# Mutating a minibinder against allophanate hydrolase subunit 1

The target was allophanate hydrolase subunit 1 from Pseudomonadota.

Target sequence: MTDRITISAMGDAGLLLDAAQGAFDDAIQARLHAMAATLRGTGGITETVPGMNNLMIRVAPDRLPPDRAEALLRDLWASATPQPQAGRLIEIPVIYAGRRAEDFDAWAQEAGLTADAAIAAHSGATYSVAAVGAMPGFGYLSGLDPRLARPRRKSPRASVPAGAVIIGGAQAGVMPITAPSGWHIIGMTDVPLFDPAADPPCLFAPGDRVRFTVAGIAR

Starting binder, the first template: HPLRPIEISVKRAGNTVYIGIRYVGEDAVVVFVTIKRYRDNEGRIMYRLVVNDAYEETSYTYISDSLEEILREMLEELDKLGLIRLRH

Predicted starting complex, target first:
């Protein structure tokens, strides 16, 4: 049951390994990230794109025919073991609470925690970037303390600023681009998540580790 | 009414950022976005946004010296194309 996967050959050069089995599974995600790292070093693989409990690859068919690529994916899945994350650590300084963090008080109250305890739980965790989606630079961060989880707002805000430190369901995140969102705002950072002048332009990549540090607590 | 899940790839080559958008489970890019950073004749930093719909073979182009405007226009176009939801 836990090893059930589907591999779909899509178009002339793409393959999707789907390992999803209901709710998001961190062990599956770690296994897929380990596979992606191995695949990036494999001749004939032109692209690896981890998604939420899935992995898409593209191949150069003249170097790695799709049937060989499918066999490779199955072999790697069968032999992969969850490994400690080897991704780089990104530290994000956060100013928690205050006028700009409109949801902080309600978020801590719903968690049954004092403000300080909620901050300690959020900043004390090491998160993993599970996938990048929704908009450029938006990293879905797994590893949130379950007490801090909170369903998206029923009425999304019309404008959540870039740099908002946010909670949506069981995921943590940072808003990369000012846009409407139903994620709860608990703090702010000045670190840019998407910068077209940067190389790479997105701060987050799948497999990166993230830690939030307390730069301040606003009133 | 939930949107179909998407996956986004982002690469930079030189002064151009390339953004490919696919539906989860599909290998074809449905929308391709470029953002080119350049200097105009007066030395100002400018940005050119192009949003290409691969199936309708249409494009949207926007030029500004404001990265914030470029990013807002990009998200507005993606919303118009049904790939993200900015309004309810």
């Amino acid at each position: 049951m836990t090893d059930r996967i589907t591999i779909s050959a899509m178009g002339d050069a793409g393959l999707l390994l789907d390992a999803a089995q209901g709710a998001f599974d961190d062990a599956i995600q770690a296994r897929l990230h380990a596979m992606a790292a191995t695949l990036r070093g494999t001749g004939g693989i032109t692209e690896t794109v981890p998604g939420m409990n899935n992995l898409m690859i593209r191949v150069a068919p003249d170097r790695l025919p799709p049937d060989r690529a499918e066999a490779l994916l199955r072999d790697l899945w069968a032999s992969a073991t969850p490994q400690p994350q080897a991704g780089r650590l990104i530290e994000i300084p956060v100013i928690y609470a205050g006028r700009r963090a409109e949801d902080f008080d309600a978020w801590a109250q719903e968690a049954g925690l004092t403000a300080d305890a909620a901050i300690a739980a959020h900043s004390g965790a090491t998160y993993s970037v599970a996938a990048v989606g929704a908009m450029p630079g938006f990293g879905y961060l797994s590893g949130l303390d379950p007490r801090l989880a909170r369903p998206r707002r029923k009425s999304p805000r019309a404008s959540v600023p870039a740099g908002a430190v946010i909670i949506g369901g069981a995921q943590a995140g940072v808003m990369p681009i000012t846009a409407p969102s139903g994620w709860h705002i608990i703090g702010m950072t000045d670190v840019p998540l998407f910068d077209p002048a940067a190389d790479p332009p997105c701060l987050f990549a799948p497999g990166d580790r993230v830690r939030f540090t307390v730069a301040g607590i606003a009133r | 009414h939930p949107l179909r899940p998407i996956e986004i790839s982002v690469k930079r080559a030189g002064n151009t950022v390339y953004i490919g958008i696919r539906y989860v489970g599909e290998d074809a890019v449905v929308v391709f976005v470029t953002i080119k950073r350049y200097r105009d004749n007066e030395g100002r930093i400018m940005y050119r946004l192009v949003v290409n719909d691969a199936y309708e073979e249409t494009s949207y182009t926007y030029i500004s010296d404001s990265l914030e405007e470029i990013l807002r226009e990009m998200l507005e176009e993606l919303d118009k194309l049904g790939l993200i939801r900015l309004r309810h």

All structures and binding effects were computed rather than measured.

## Leu86→Ala

Carrying Leu86→Ala, the binder formed a predicted interaction that roughly matched the template's. This loop leucine had rested against target Pro180, which alanine only grazed. A large side chain therefore seemed dispensable here. The template was kept.

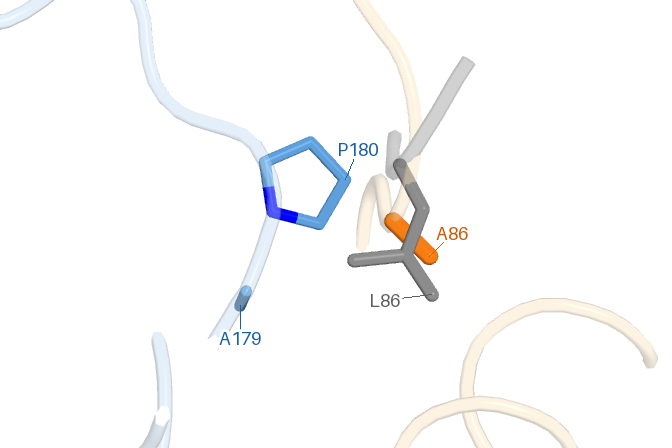
Leu86→Ala beside target Ala179 and Pro180, with the old side chain gray, the new one orange and target residues blue. These views use one predicted model apiece and draw its polar contacts as dashes; the text counts only contacts that most of the models share.

## Asp27→Val

With Asp27→Val in place, the candidate was expected to bind about as well as the template. The loop aspartate had lain against target Met10, whereas valine merely brushed target Arg58. The carboxylate appeared inessential at this stage, and the mutation was not adopted.

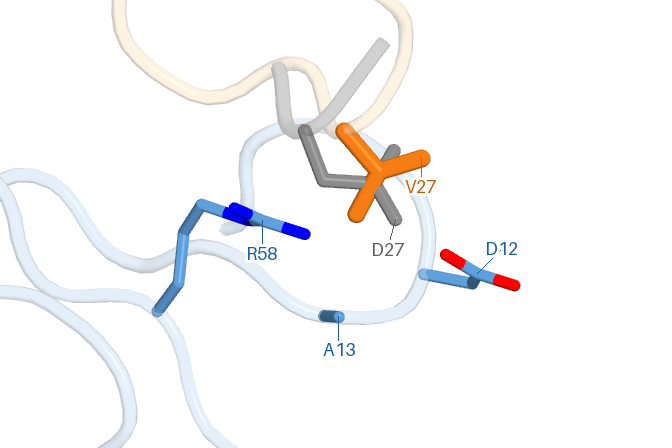
Asp27→Val near target Asp12, Ala13 and Arg58, with the old binder superposed on the new pose.

## Val10→Ile + Arg22→Asn

For the Val10→Ile + Arg22→Asn candidate, predicted binding strength shrank. In the template, Val10 on the first strand met target Pro201 and Cys202. Arg22, on the binder's second strand, formed a salt bridge with target Glu47 and touched target Met56. The candidate could not be placed reliably, so crowding by isoleucine and loss of the arginine's contacts both remained possible causes.

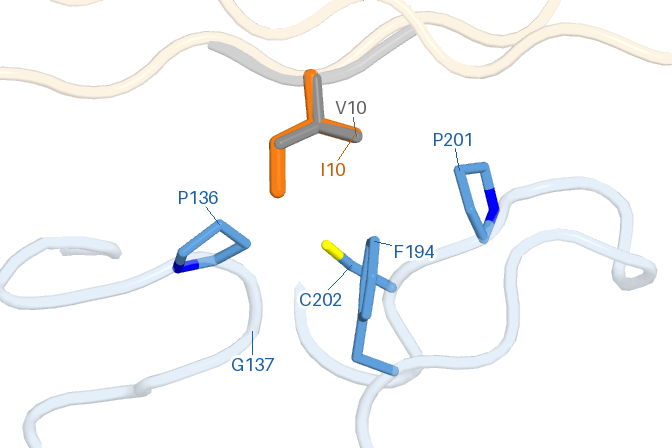
Val10→Ile overlaid on the earlier pose, near target Pro136, Phe194, Pro201 and Cys202.

## Val24→Leu + Leu71→Met + Arg87→Pro

Val24→Leu + Leu71→Met + Arg87→Pro brought modelled binding down relative to the template. Of the original binder residues, only helical Leu71 had made substantial contact, with target Ile177 and Phe194. In the binder's loops, Val24 had skimmed target Asn54 and Arg87 had lacked a stable partner. Flexible methionine may have fitted the hydrophobic patch less well, but no dependable pose emerged to show this.

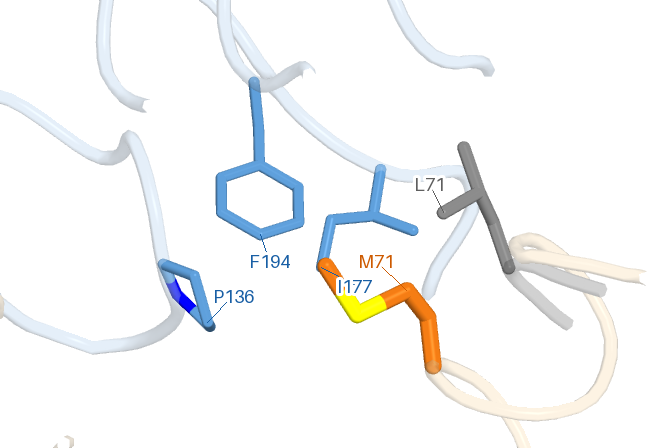
Leu71→Met beside target Pro136, Ile177 and Phe194.

## Asp27→Glu + Leu71→Tyr + Leu86→Val

The Asp27→Glu + Leu71→Tyr + Leu86→Val candidate was predicted to bind worse, and its placement was uncertain. Binder positions 27 and 86, facing target Met10 and Pro180 respectively, had each tolerated a different substitution. Suspicion thus fell on the bulky, more polar tyrosine opposite target Ile177 and Phe194, although its effect was not isolated.

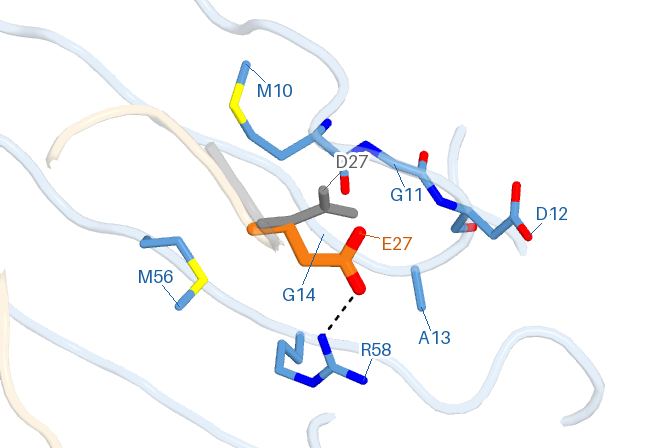
Asp27→Glu near target Met10, Asp12, Met56 and Arg58.

## Leu86→Lys

Carrying Leu86→Lys, the binder formed a far weaker predicted interaction than the template, with no well-defined pose. Alanine had given up most of the contact with target Pro180 harmlessly, so lost packing was an unlikely explanation. More probably, a positive charge was unwelcome beside this nonpolar surface.

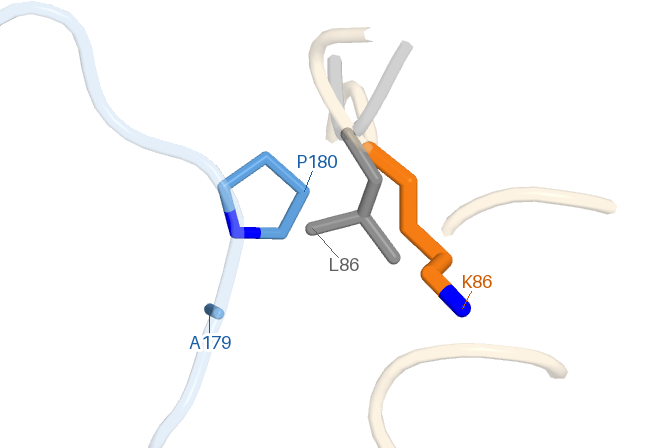
Leu86→Lys beside target Ala179 and Pro180.

## Arg12→Ser + Leu67→Arg + Leu86→Met

With Arg12→Ser + Leu67→Arg + Leu86→Met in place, expected binding was about the same. On the binder's first strand, Arg12 had formed a salt bridge with target Asp199 and a hydrogen bond to the backbone of target Ala198. Serine instead hydrogen-bonded to Asp199. On the helix, the new Arg67 preserved contact with target Pro196 and added a salt bridge to target Asp195, while binder Met86 still met target Pro180.

Elsewhere, binder Arg22 lost its bridge to target Glu47. Gains and losses may have cancelled, and the starting design remained the template.

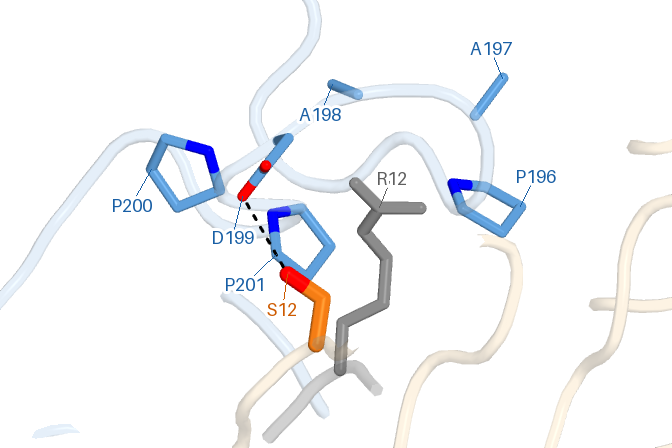
Arg12→Ser beside the target loop from Pro196 to Pro201.

## Val24→Leu + Glu56→Lys + His88→Arg

For the Val24→Leu + Glu56→Lys + His88→Arg candidate, computed binding strength grew. All three positions lay in binder loops. Where valine had scarcely reached target Asn54, the longer leucine settled against target Met56. Binder residue 56 made no lasting contact in either form, and Arg88 exchanged histidine's packing against target Pro156 for glancing contacts with that proline and target Lys154. The new hydrophobic contact was a plausible cause, though this candidate alone could not establish it. All three mutations entered the template.

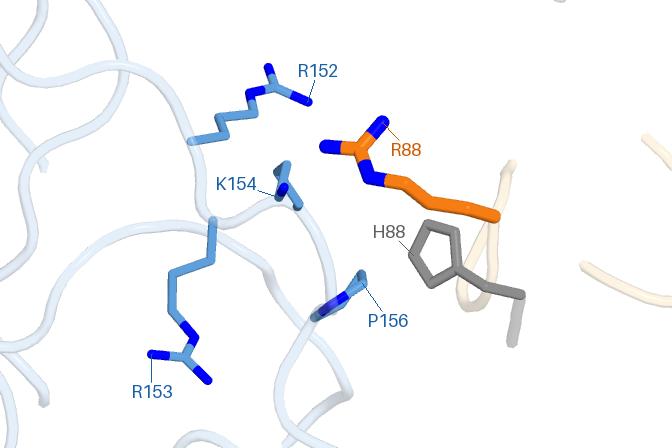
His88→Arg near target Arg152, Arg153, Lys154 and Pro156.

## Ile8→Leu

Ile8→Leu left modelled binding level with the new template. On the first strand, isoleucine had contacted target Met135 and Pro136; leucine retained both and also reached target Ala134. The patch apparently accepted either isomer, and isoleucine was kept.

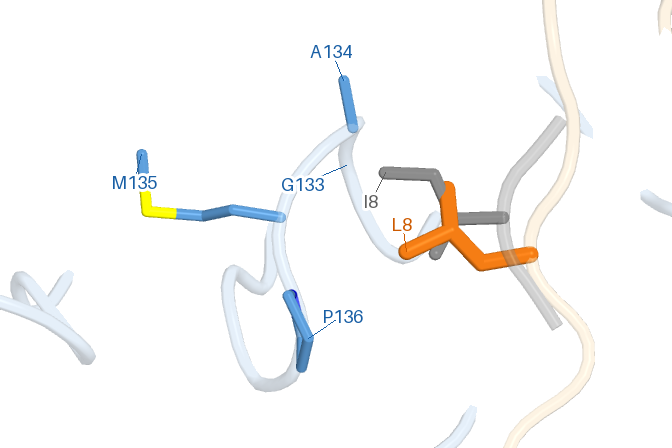
Ile8→Leu beside target Gly133, Ala134, Met135 and Pro136.

## Ile8→Asp

The Ile8→Asp candidate was predicted to bind far worse, and no reliable complex was obtained. Target Met135 and Pro136 offered a carboxylate little to compensate for shedding its water. The contrast with leucine suggested that this position needed a hydrophobic side chain.

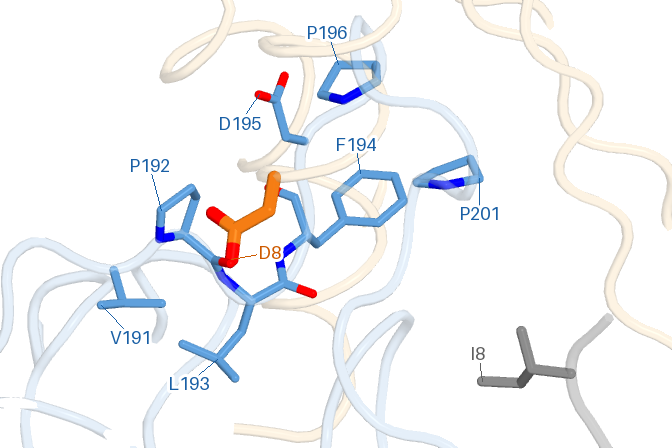
Ile8→Asp overlaid on the earlier pose, with target Val191 through Pro196 and Pro201 drawn.

## Phe32→Met + Arg87→Pro

Carrying Phe32→Met + Arg87→Pro, the binder formed a stronger predicted interaction than the template. Residue 32, on its third strand, had no persistent target contact before or after. Unlike the arginine, binder Pro87 nestled against target Pro156, Pro180 and Ser181. Its ring may have supplied packing while stiffening the loop, although an indirect contribution from methionine could not be excluded. Both mutations were carried forward.

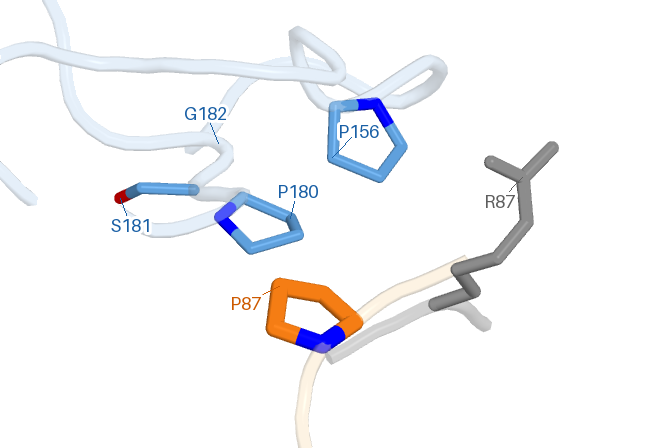
Arg87→Pro beside target Pro156, Pro180, Ser181 and Gly182.

## Glu26→Arg

With Glu26→Arg in place, the candidate was expected to bind worse. The loop glutamate had sat near the like-charged target Asp12, so charge alone would have favored the reversal. Arginine kept a backbone hydrogen bond to target Arg58 but lost contact with target Gly11. Meanwhile, binder Pro87 traded target Pro156 and Pro180 for target Met135, Phe138 and Ser181. These rearrangements perhaps outweighed any relief of repulsion.

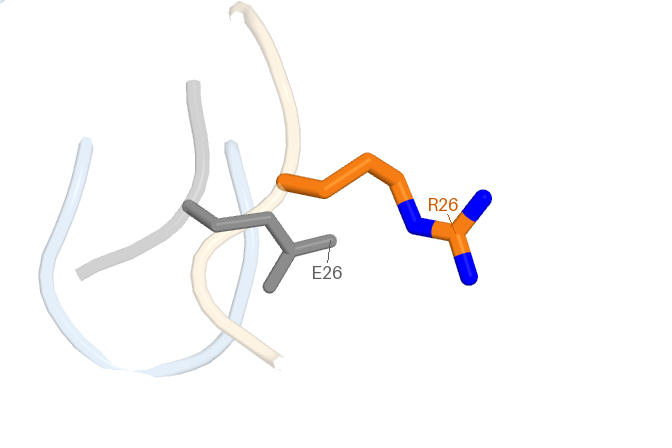
Glu26→Arg with the old binder superposed on the new pose and no target residue near enough to draw.

## Leu24→Val

For the Leu24→Val reversion, predicted binding strength shrank sharply. Leucine had by now engaged both Met10 and Met56 of the target, whereas valine only brushed target Leu16. This single mutation showed leucine's value in the template, probably a matter of reach, and supported its role in the earlier triple mutant's gain.

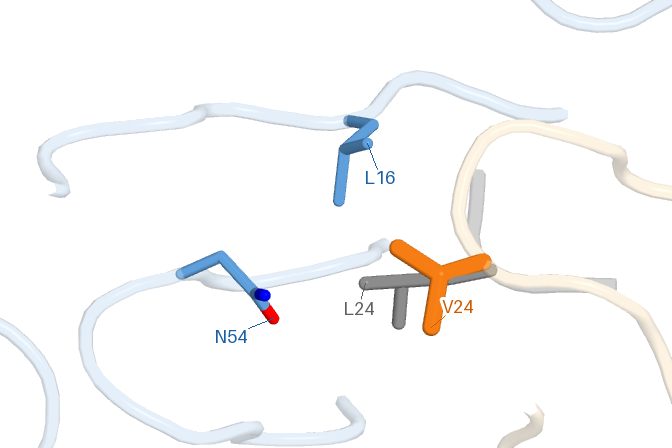
Leu24→Val near target Leu16 and Asn54, with the old binder superposed on the new pose.

## Glu7→Thr

Glu7→Thr raised modelled binding far above that of the template. This first-strand glutamate had touched target Val49 and formed a salt bridge with target Arg58, but had also lain near target Glu47. Threonine kept the Val49 contact and shed both charge interactions. Relief of repulsion and threonine's preference for strands may both have helped.

Elsewhere, binder Ile6 gained contact with target Ala134, and binder Glu68 hydrogen-bonded to target Thr178. Binder Ile8 and Ile19 released target Met135 and Pro136, respectively. This candidate became the template.

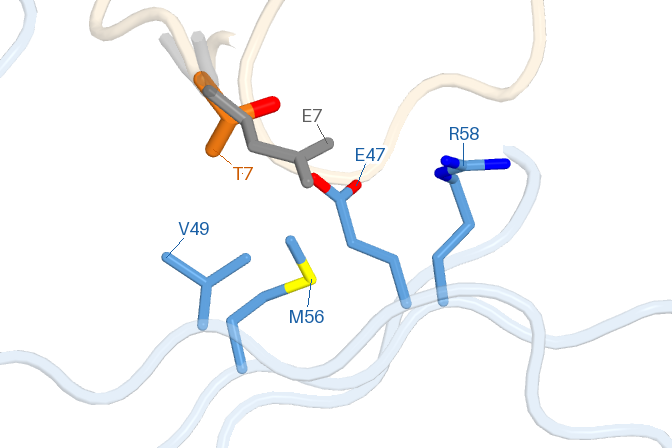
Glu7→Thr beside target Glu47, Val49, Met56 and Arg58.

## Thr7→Ser + Ile8→Val

The Thr7→Ser + Ile8→Val candidate was predicted to bind much worse. Each side chain lost one carbon. Serine still touched target Val49, but valine met target Gly133 and Ala134 where isoleucine had met Ala134 and Pro136. The binder shifted, and its Val10 lost target Pro201. The smaller pair apparently seated the strand less well, though neither mutation could be blamed alone.

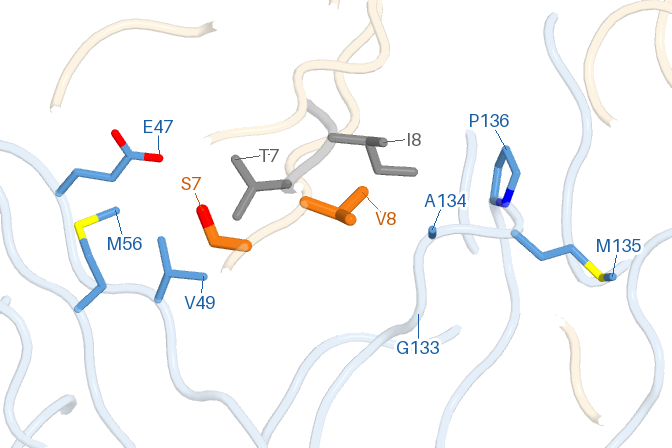
Thr7→Ser + Ile8→Val near target Glu47, Val49, Met56 and Gly133 through Pro136.

## Gly25→Ala

Carrying Gly25→Ala, the binder formed a far weaker computed interaction than the template. The loop glycine had made backbone-to-backbone hydrogen bonds with target Ala13 and Gly14. Alanine lost these and leaned on target Met10, while binder Glu26 parted from target Gly11 and binder Ile6 and Ile8 from target Ala134. The added methyl probably prevented a close backbone approach, and contacts regained elsewhere did not compensate.

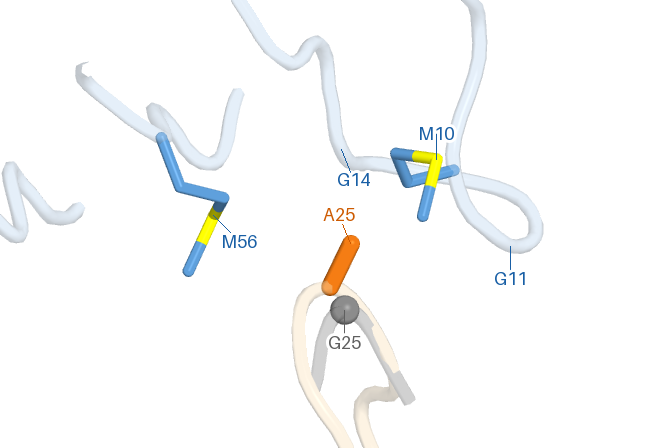
Gly25→Ala beside target Met10, Gly11, Gly14 and Met56.

## The resulting binder

The best design combined Glu7→Thr + Val24→Leu + Phe32→Met + Glu56→Lys + Arg87→Pro + His88→Arg. It was predicted to bind far better than the starting binder, through a confidently modelled interface.

Final sequence: HPLRPITISVKRAGNTVYIGIRYLGEDAVVVMVTIKRYRDNEGRIMYRLVVNDAYKETSYTYISDSLEEILREMLEELDKLGLIRLPR

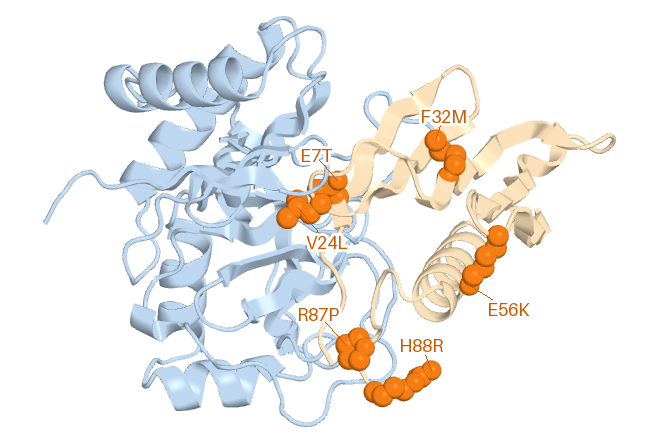
The final complex, with the target pale blue, the binder pale orange and side chains differing from the start as orange spheres.

## What the target favored

The predictions favored a largely hydrophobic interface. Binder Ile6, Ile8, Met74 and Leu75 covered the target loop from Ala134 to Pro136. Binder Val10, Val17, Ile35, Leu67 and Leu71 covered the surface around target Ile177, Phe194, Pro196 and Pro201. Polar links included binder Arg12 to target Asp199 and binder Asp27 to target Arg58, although both binder residues had been replaceable in earlier candidates.

On the binder, the preferred choices were threonine at position 7, isoleucine or leucine at 8, leucine at 24 to reach the target's methionines, and glycine at 25 for backbone pairing. Proline at 87 was probably helpful too. The predictions argued against aspartate at 8, lysine at 86, arginine at 26, valine at 24, alanine at 25, and shortening 7 and 8 together. Replacing Val10, Arg22 or Leu71 also looked risky, but that evidence came only from combined mutations.